The target is the DUF2794 domain-containing protein from Alphaproteobacteria, and the binder is a nanobody.

Target sequence: MVNLITLKGSRHTSHKLLFSKTELTKILNAYSNGVIKDHWRDYAIDQTGKISIFSIFKNSREKATFCITKRRESNKKLERFSLEYRLRTVEVSSNLDKILKRLENMPKLLKN

Starting nanobody: EVQLVESGGGLVQAGGSLRLSCVASGITIANNFLAWYRQPPGNERDWVATIFGNIARYADSVKGRFTVSRDNAKNTLYLQMNSLEPEDTATYYCWDLMEQIWGQGTLVTVSS

This is the structural model for those sequences.
């Protein structure tokens, strides 16, 4: 299976919230390290709405095991990231690096 | 067939420099997530550097000494390594996240 980054929606809207290039690079770096360590195998990105979601799949036949979500609070620009494990929020921070550090540690805790 | 081929490794004195190349065939590397990893003798592969679009990231151990770059016309990824230390001795691998493939590696030996 080729893990292609899906292009953003074909229509530009001012309401979209995207991962920045820097943010996506950090997320993909963490994801890639996990692929190499056999923690997960697939991902999907959804950046067509008012939030952006990076979903990570350990098993392609199931729901995403992890999700990294970016949201903007209404006031000007406070951006917030969350990490979910099987739909449960395990970390929320405005600092993506904290989310990714938590993600990096989760497979050790889940792997017996 | 998609291939990555590394070259430019060799024996170098501490404090010296080397430039590694990774030539891609079967894919176009523009806009791809590409990385350098290294495997020191008897150890696991460690992340070294990433390039995605115009964004580069580096492991702390190599920041300021190594530079990753890409020449899209030559379909080639580079790693410029300066101020080499014996701890940089490793086989260096090119990694393409989209195809999830490695090159065959190129050995760098840094003598004290």
């Amino acid at each position: 299976m080729v893990n292609l980054i899906t292009l953003k929606g074909s229509r530009h809207t001012s309401h979209k919230l995207l991962f920045s290039k820097t943010e996506l690079t950090k997320i993909l770096n963490a994801y890639s390290n996990g692929v190499i360590k056999d923690h997960w195998r697939d991902y999907a990105i959804d950046q067509t709405g008012k939030i952006s979601i990076f979903s990570i799949f350990k098993n392609s036949r199931e729901k995403a095991t992890f999700c990294i979500t970016k949201r903007r609070e209404s006031n000007k620009k406070l951006e917030r990231f969350s990490l979910e494990y099987r739909l449960r929020t395990v970390e929320v921070s405005s600092n993506l690096d904290k989310i990714l550090k938590r993600l990096e540690n989760m497979p050790k805790l889940l792997k017996n | 067939e998609v291939q990555l081929v590394e070259s430019g490794g060799g024996l170098v004195q501490a404090g010296g420099s080397l430039r590694l190349s990774c030539v891609a065939s079967g894919i176009t590397i523009a806009n791809n997530f590409l990385a350098w990893y290294r495997q020191p003798p008897g150890n696991e592969r460690d992340w070294v550097a990433t390039i995605f679009g115009n964004i580069a990231r580096y492991a702390d151990s190599v920041k300021g000494r190594f530079t990753v770059s890409r020449d899209n016309a030559k379909n080639t990824l580079y790693l410029q390594m300066n101020s080499l230390e014996p701890e940089d001795t490793a086989t260096y691998y090119c990694w393409d996240l989209m195809e999830q493939i490695w090159g065959q590696g190129t050995l760098v030996t840094v003598s004290s």

All structures and binding effects described here come from computation; none has been measured.

## Variant 1: F33->L

The first mutation, F33->L, is made in the starting design, which serves as the first reference. The variant scores below it. Residues are numbered sequentially along each chain, and F33 lies in the nanobody's first binding loop, CDR1. In the reference its ring packs against L28, N29 and S32 on a helical part of the target. With leucine there, the model offers no placement reliable enough to read contacts from. Leucine is greasy too, but it has no aromatic ring, and losing that flat surface may be what costs predicted affinity. The reference keeps F33.

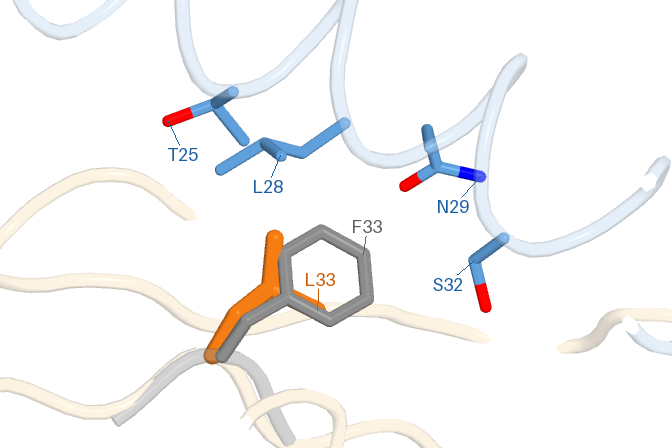
The binder's F33->L mutation laid onto the earlier design's pose, with the old side chain in gray, the new one in orange, and target residues T25, L28, N29 and S32 in blue. Only one of the repeated predictions is pictured each time, with dashes for its possible hydrogen bonds; some don't hold up in repeat predictions, and the text doesn't count them.

## Variant 2: G53->L and I55->Y

Two mutations in CDR2, the second binding loop, are made together: G53->L and I55->Y. This variant scores level with the reference. G53 has only a marginal contact with the target's K21, whereas L53 packs against it. I55 packs on K21 and T25; Y55 keeps K21 but loses T25. One contact is gained as another goes, which may be why the prediction hardly moves, though the pair cannot show what either mutation does alone. Neither is carried forward.

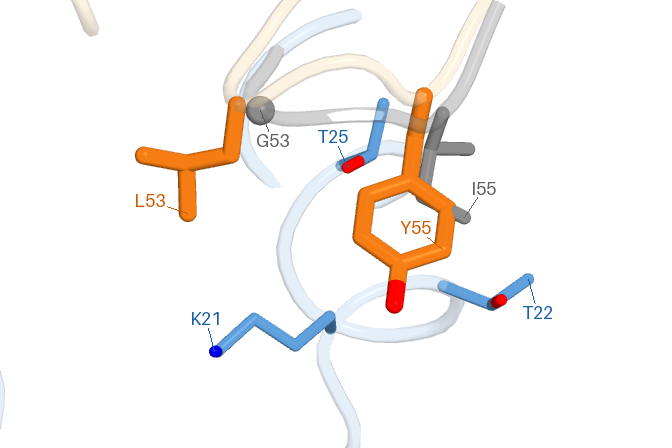
The binder's G53->L and I55->Y mutations beside target residues K21, T22 and T25.

## Variant 3: F52->Y and Q100->R

F52->Y in CDR2 is combined with Q100->R in CDR3, the third loop. The variant scores far above the reference and replaces it. At position 52 the listed contacts do not change: tyrosine, like phenylalanine, packs on the target's K21, L24, T25 and L28. Position 100 changes much more. Q100 only packs on V35, while R100 keeps that contact and adds hydrogen bonds to Y31 and to the backbone of R41. The longer, charged side chain probably accounts for much of the predicted gain, but the two mutations arrive together and the credit cannot be divided here. Both Y52 and R100 are now in the reference.

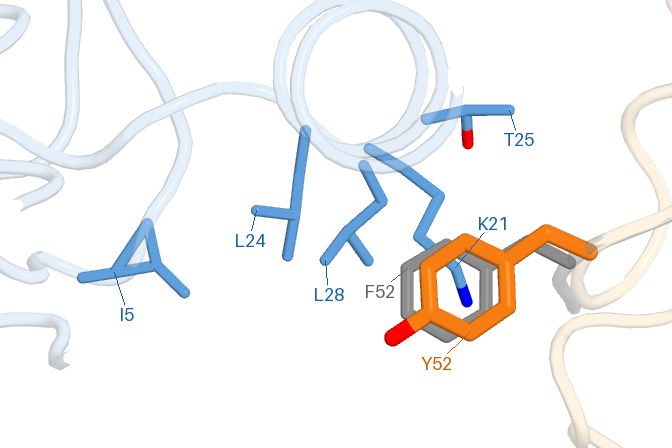
The binder's F52->Y mutation beside target residues I5, K21, L24, T25 and L28.

## Variant 4: F33->W and M98->F

Here F33->W in CDR1 is paired with M98->F in CDR3. The variant scores below the reference. W33 still packs on the target's L28, N29 and S32, so the larger ring keeps every contact F33 made. F98 grazes L28 and Y43, where M98 only grazed Y43. The losses appear elsewhere: the binder's T50 no longer packs on N29, and its W95 no longer packs on V35. Added bulk may have nudged these neighbors out of place, but either mutation could be responsible. F33 and M98 stay.

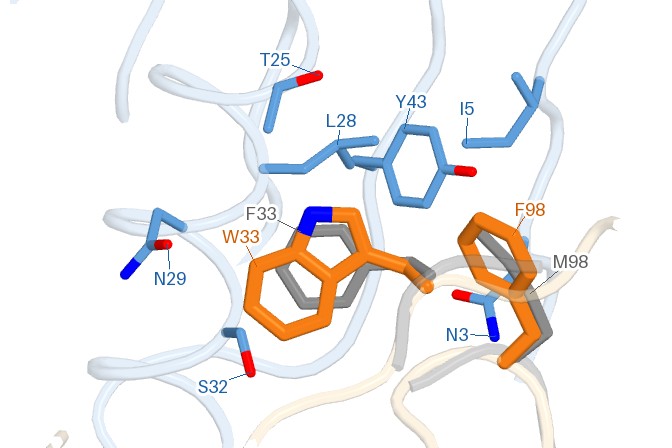
The binder's F33->W and M98->F mutations beside target residues N3, I5, T25, L28, N29, S32 and Y43.

## Variant 5: Y52->R and I55->Y

Two CDR2 residues change at once, Y52->R and I55->Y, and the variant scores far below the reference. Y52 packs its ring across K21, L24, T25 and L28, while I55 packs on K21 and T25. Neither replacement can be given dependable contacts, because the model finds no convincing pose. An arginine at 52 would bring positive charge to a patch that includes the positively charged K21, a plausible source of the predicted loss. I55->Y was tolerated earlier alongside G53->L, but in a different reference, so its share here remains open. The reference is unchanged.

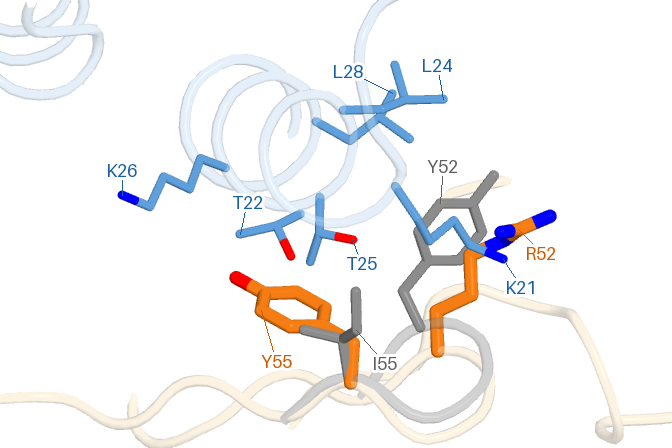
The binder's Y52->R and I55->Y mutations laid onto the earlier design's pose, beside target residues K21, T22, L24, T25, K26 and L28.

## Variant 6: F33->N

F33->N is tested alone in CDR1. It scores far below the reference, a larger drop than the one seen with leucine. F33 packs on the target's L28, N29 and S32; for N33 the computed pose is too uncertain to assign any contacts. Asparagine is small and polar, so it probably cannot replace the greasy surface that phenylalanine sets against L28. The reference retains F33.

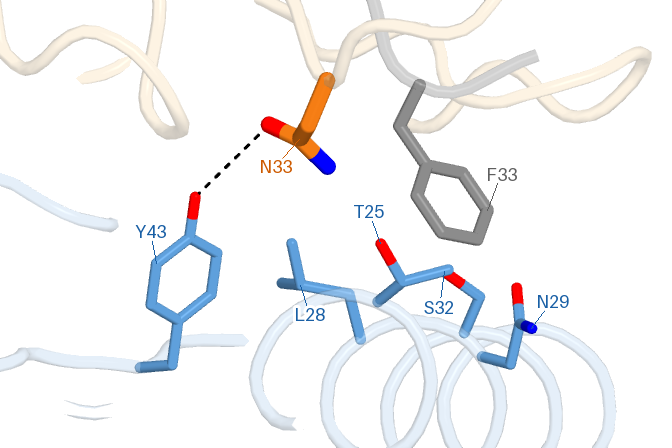
The binder's F33->N mutation beside target residues T25, L28, N29, S32 and Y43.

## Variant 7: F33->Q and R57->S

F33->Q in CDR1 is joined by R57->S in CDR2. Together they score far below the reference. Q33 hydrogen-bonds to the backbone of the target's L28 and still packs on that residue, but the packing on N29 and S32 is gone. R57 packs on T25 and K26 and hydrogen-bonds to N29; S57 keeps only a glancing contact with T25. The binder's W47, in the framework, gains a hydrogen bond to N29. The new polar contacts evidently do not make up for the lost packing in this prediction, though the two losses cannot be weighed separately. Neither mutation is kept.

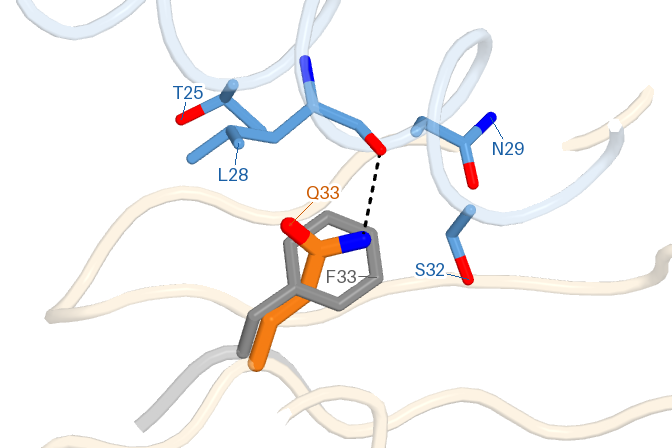
The binder's F33->Q mutation beside target residues T25, L28, N29 and S32.

## Variant 8: F33->Y and R57->N

The next pair is F33->Y in CDR1 and R57->N in CDR2, and this variant also scores below the reference. Y33 retains the packing on the target's L28, N29 and S32 and gains a hydrogen bond to N29. N57, by contrast, merely skims K26, giving up R57's packing on T25 and its hydrogen bond to N29. The binder's W95 also loses its packing on V35. The shorter side chain at 57 may explain part of the predicted deficit, but Y33 is not cleared, since it was never tried alone. F33 and R57 remain.

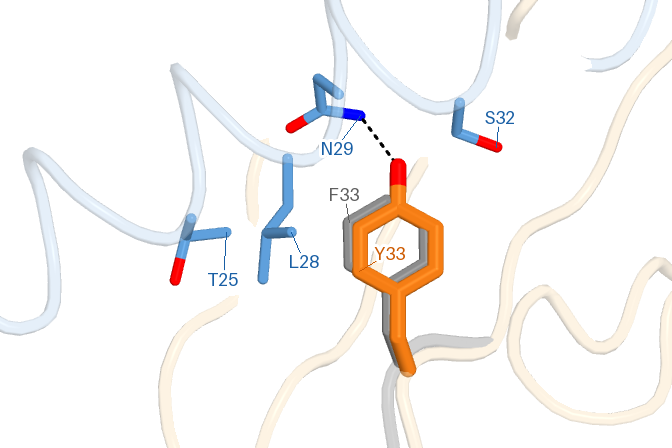
The binder's F33->Y mutation beside target residues T25, L28, N29 and S32.

## Variant 9: Y52->V and W95->A

Y52->V in CDR2 is made together with W95->A in CDR3. The result scores far below the reference. Y52 packs on the target's K21, L24, T25 and L28, and W95 packs on V35 and I36 while hydrogen-bonding to S32. Once both are replaced, the model no longer yields a pose that can be trusted. Each mutation swaps a large aromatic side chain for a small one, so a loss of packing surface is the likely cause, with the contribution of each unknown. Y52 and W95 stay in the reference.

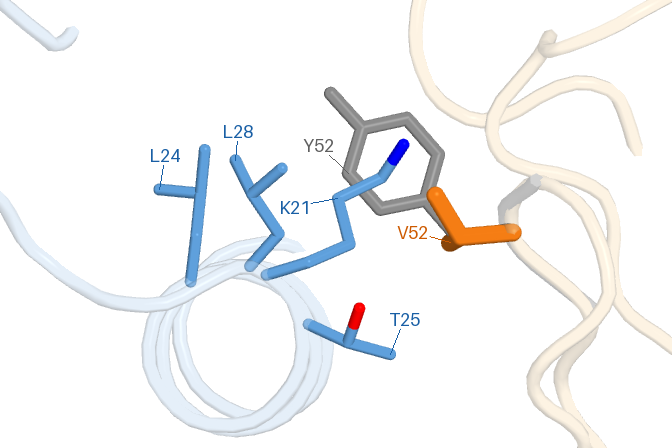
The binder's Y52->V mutation laid onto the earlier design's pose, beside target residues K21, L24, T25 and L28.

## Variant 10: R100->F

R100->F changes a single residue in CDR3 and scores far below the reference. R100 packs on the target's V35 and hydrogen-bonds to both Y31 and the backbone of R41. No reliable set of contacts emerges for F100. Phenylalanine could in principle pack on V35, but its side chain cannot form hydrogen bonds like arginine's, which probably matters here. Because this mutation stands alone, it shows that the predictions depend on what occupies position 100. R100 is kept.

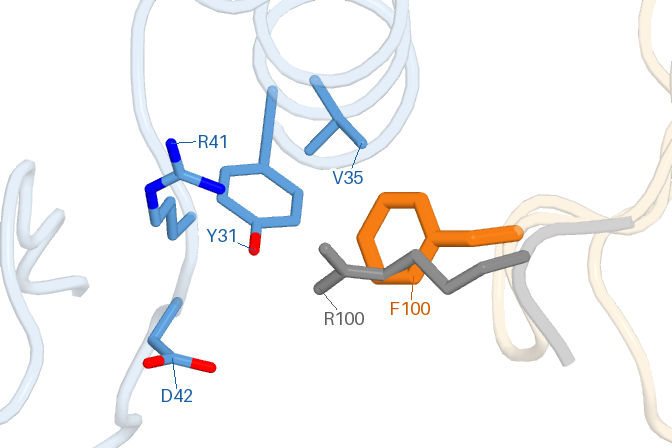
The binder's R100->F mutation laid onto the earlier design's pose, beside target residues Y31, V35, R41 and D42.

## Variant 11: W95->V and R100->L

Two CDR3 residues change, W95->V and R100->L. The variant scores far below the reference. W95 contributes packing on the target's V35 and I36 and a hydrogen bond to S32, while R100 contributes packing on V35 and hydrogen bonds to Y31 and the backbone of R41. The modelled pose is too uncertain to say what V95 and L100 touch. Both new side chains are greasy and unable to hydrogen-bond, so the polar contacts are probably missed, as they may be with F100. How much V95 adds to the loss cannot be told. The reference stands.

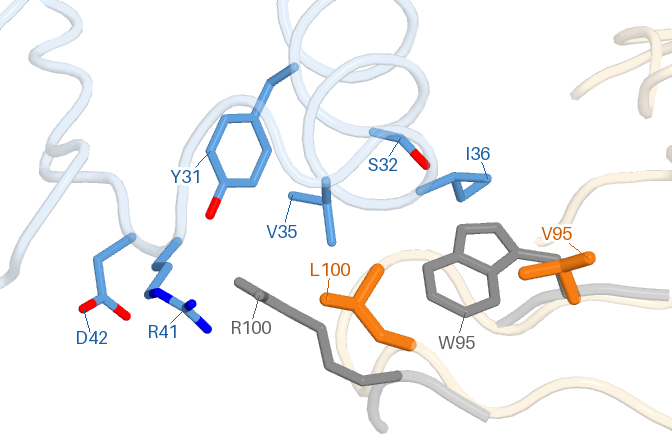
The binder's W95->V and R100->L mutations laid onto the earlier design's pose, beside target residues Y31, S32, V35, I36, R41 and D42.

## Variant 12: F33->H

F33->H, a lone mutation in CDR1, scores far below the reference. Here the nanobody settles in a different pose on the target. H33 packs on L28 and Y43 and hydrogen-bonds to Y43, whereas F33 packs on L28, N29 and S32. Histidine is aromatic but more polar than phenylalanine, which may make it a poorer match for this spot. An aromatic ring by itself is evidently not enough for the model. The reference keeps F33.

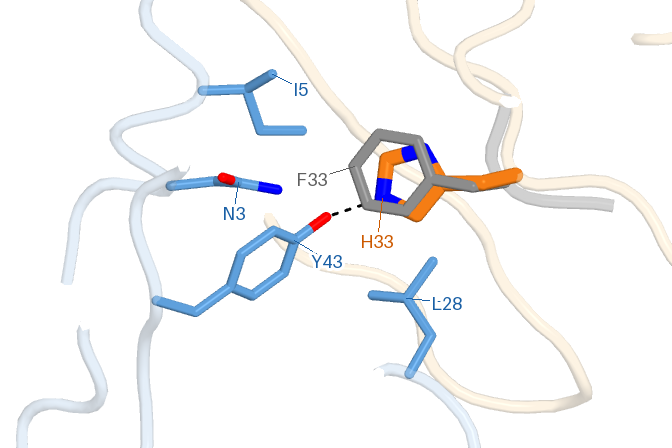
The earlier binder laid onto the new pose of the F33->H variant, with target residues N3, I5, L28 and Y43.

## Variant 13: Y52->L and L97->F

Y52->L in CDR2 accompanies L97->F in CDR3, and the pair scores far below the reference. Y52 packs on the target's K21, L24, T25 and L28; L97 packs on Y31, S32 and V35. Neither new residue has a position the model supports with confidence. Leucine at 52 is greasy but lacks a ring, and that loss may contribute, just as it may for V52. The effect of F97 is not separated here. Both original residues remain.

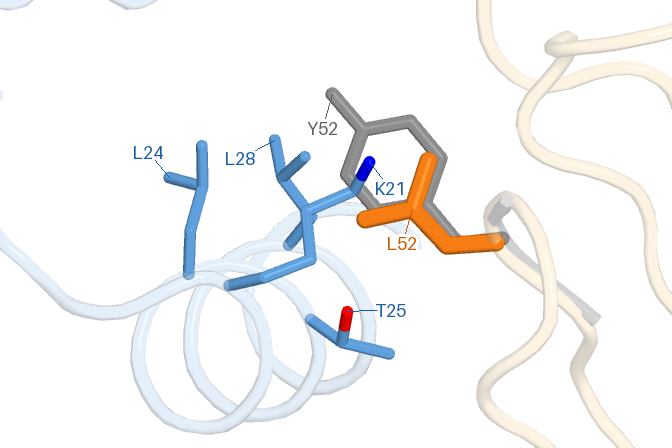
The binder's Y52->L mutation laid onto the earlier design's pose, beside target residues K21, L24, T25 and L28.

## Variant 14: R57->I

R57->I is made alone in CDR2. It scores above the reference and becomes the new one. R57 packs on the target's T25 and K26 and hydrogen-bonds to N29; I57 packs on all three. The binder's W47 now hydrogen-bonds to N29, while T50 loses its packing there. Isoleucine keeps a greasy surface against the helix without placing a positive charge beside K26, a likely reason for the predicted improvement. The reference now carries I57 along with Y52 and R100.

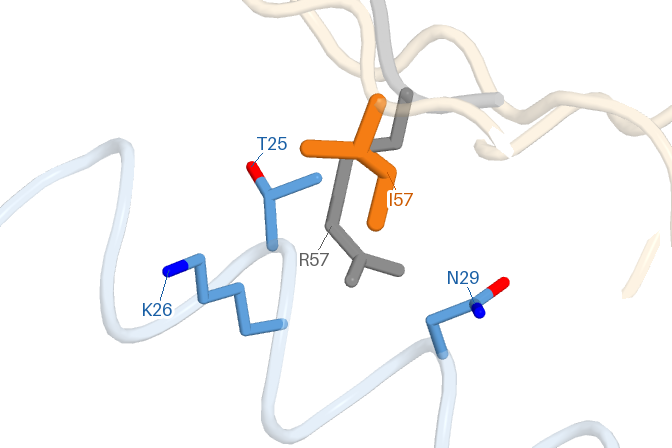
The binder's R57->I mutation beside target residues T25, K26 and N29.

## Variant 15: I57->T

The same CDR2 position is changed again, I57->T, and the variant scores below the reference. I57 packs on the target's T25, K26 and N29. T57 stays near all three but makes only faint contact with them. Threonine is smaller and more polar than isoleucine, so it probably fills the space less well. Being uncharged next to K26 is therefore not sufficient in these predictions. I57 is retained.

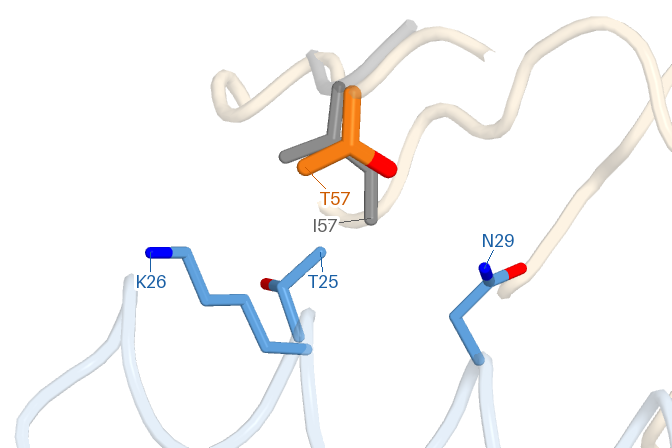
The binder's I57->T mutation beside target residues T25, K26 and N29.

## Variant 16: F33->P and Y52->F

F33->P in CDR1 is combined with Y52->F in CDR2. The variant scores far below the reference. F33 packs on the target's L28, N29 and S32, and Y52 packs on L24, T25 and L28; the model gives no firm contacts for their replacements. Proline has neither the ring nor the reach of phenylalanine, so it is the likelier source of the loss, especially as the starting design already carried F52. That remains an inference, because Y52->F is not tested alone. The reference does not change.

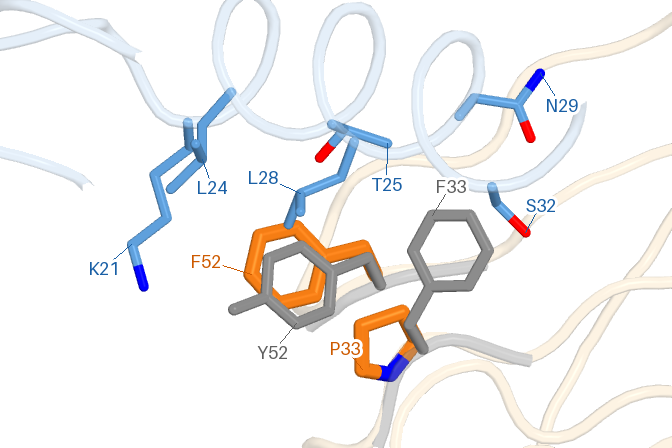
The binder's F33->P and Y52->F mutations laid onto the earlier design's pose, beside target residues K21, L24, T25, L28, N29 and S32.

## Variant 17: L97->F

L97->F, seen earlier with a second mutation, is now made alone in CDR3. It scores below the reference. L97 packs on the target's Y31, S32 and V35; F97 keeps Y31 and S32, gains L28 and loses V35. Nearby, the binder's F33 no longer packs on S32, and Y52 no longer packs on L24. The larger ring may crowd its neighbors, trading established packing for a single new contact. L97 stays.

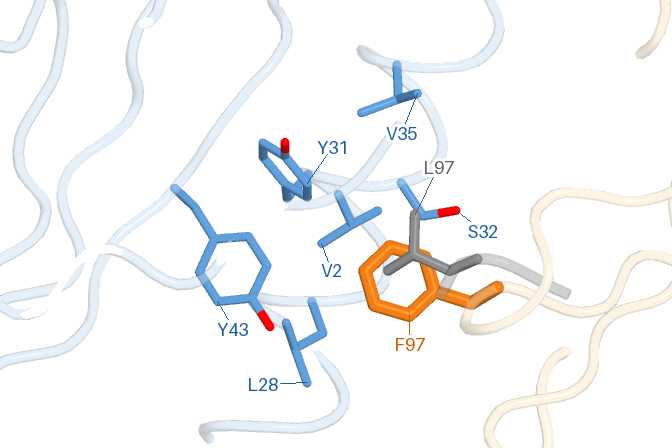
The binder's L97->F mutation beside target residues V2, L28, Y31, S32, V35 and Y43.

## What this target wants from a binder

The best design overall is the last reference, which differs from the start by F52->Y, R57->I and Q100->R and scores far above it.

Final nanobody: EVQLVESGGGLVQAGGSLRLSCVASGITIANNFLAWYRQPPGNERDWVATIYGNIAIYADSVKGRFTVSRDNAKNTLYLQMNSLEPEDTATYYCWDLMERIWGQGTLVTVSS

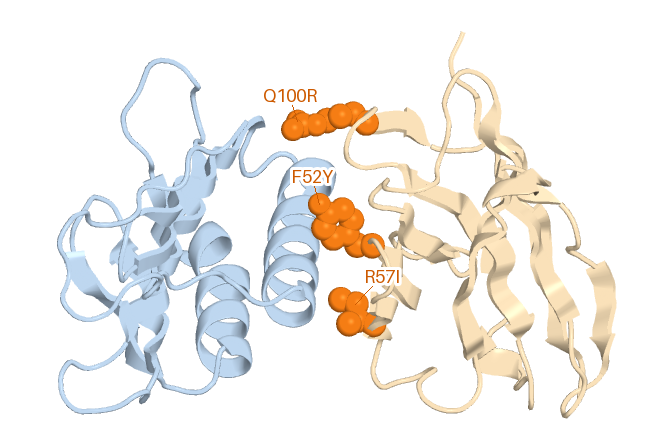
The whole final complex, with the target in pale blue, the binder in pale orange, and the side chains that differ from the start shown as orange spheres.

The predictions favor a binder that lays greasy and aromatic side chains along the target's helical surface and adds a few well-placed hydrogen bonds. At binder position 33, phenylalanine is the best choice tried. Leucine, asparagine and histidine each lower the prediction on their own, and the variants with tryptophan, tyrosine, glutamine or proline also fall, though a second mutation clouds those cases.

Position 52 appears to want an aromatic ring over L24, T25 and L28. Arginine, valine and leucine all appear in variants that fall far, but never alone, and the choice between tyrosine and phenylalanine is unsettled. Position 57 favors isoleucine, which is greasy and large enough to pack on T25, K26 and N29; threonine is weaker, and serine and asparagine lose contact in paired variants.

In CDR3, position 100 favors arginine, which reaches Y31 and the backbone of R41, and greasy replacements are best avoided. Leucine suits position 97 better than the bulkier phenylalanine. Tryptophan at 95 is worth keeping for its contacts with S32, V35 and I36, although its value is never isolated. Position 55 looks more forgiving, on the thin evidence of one paired variant.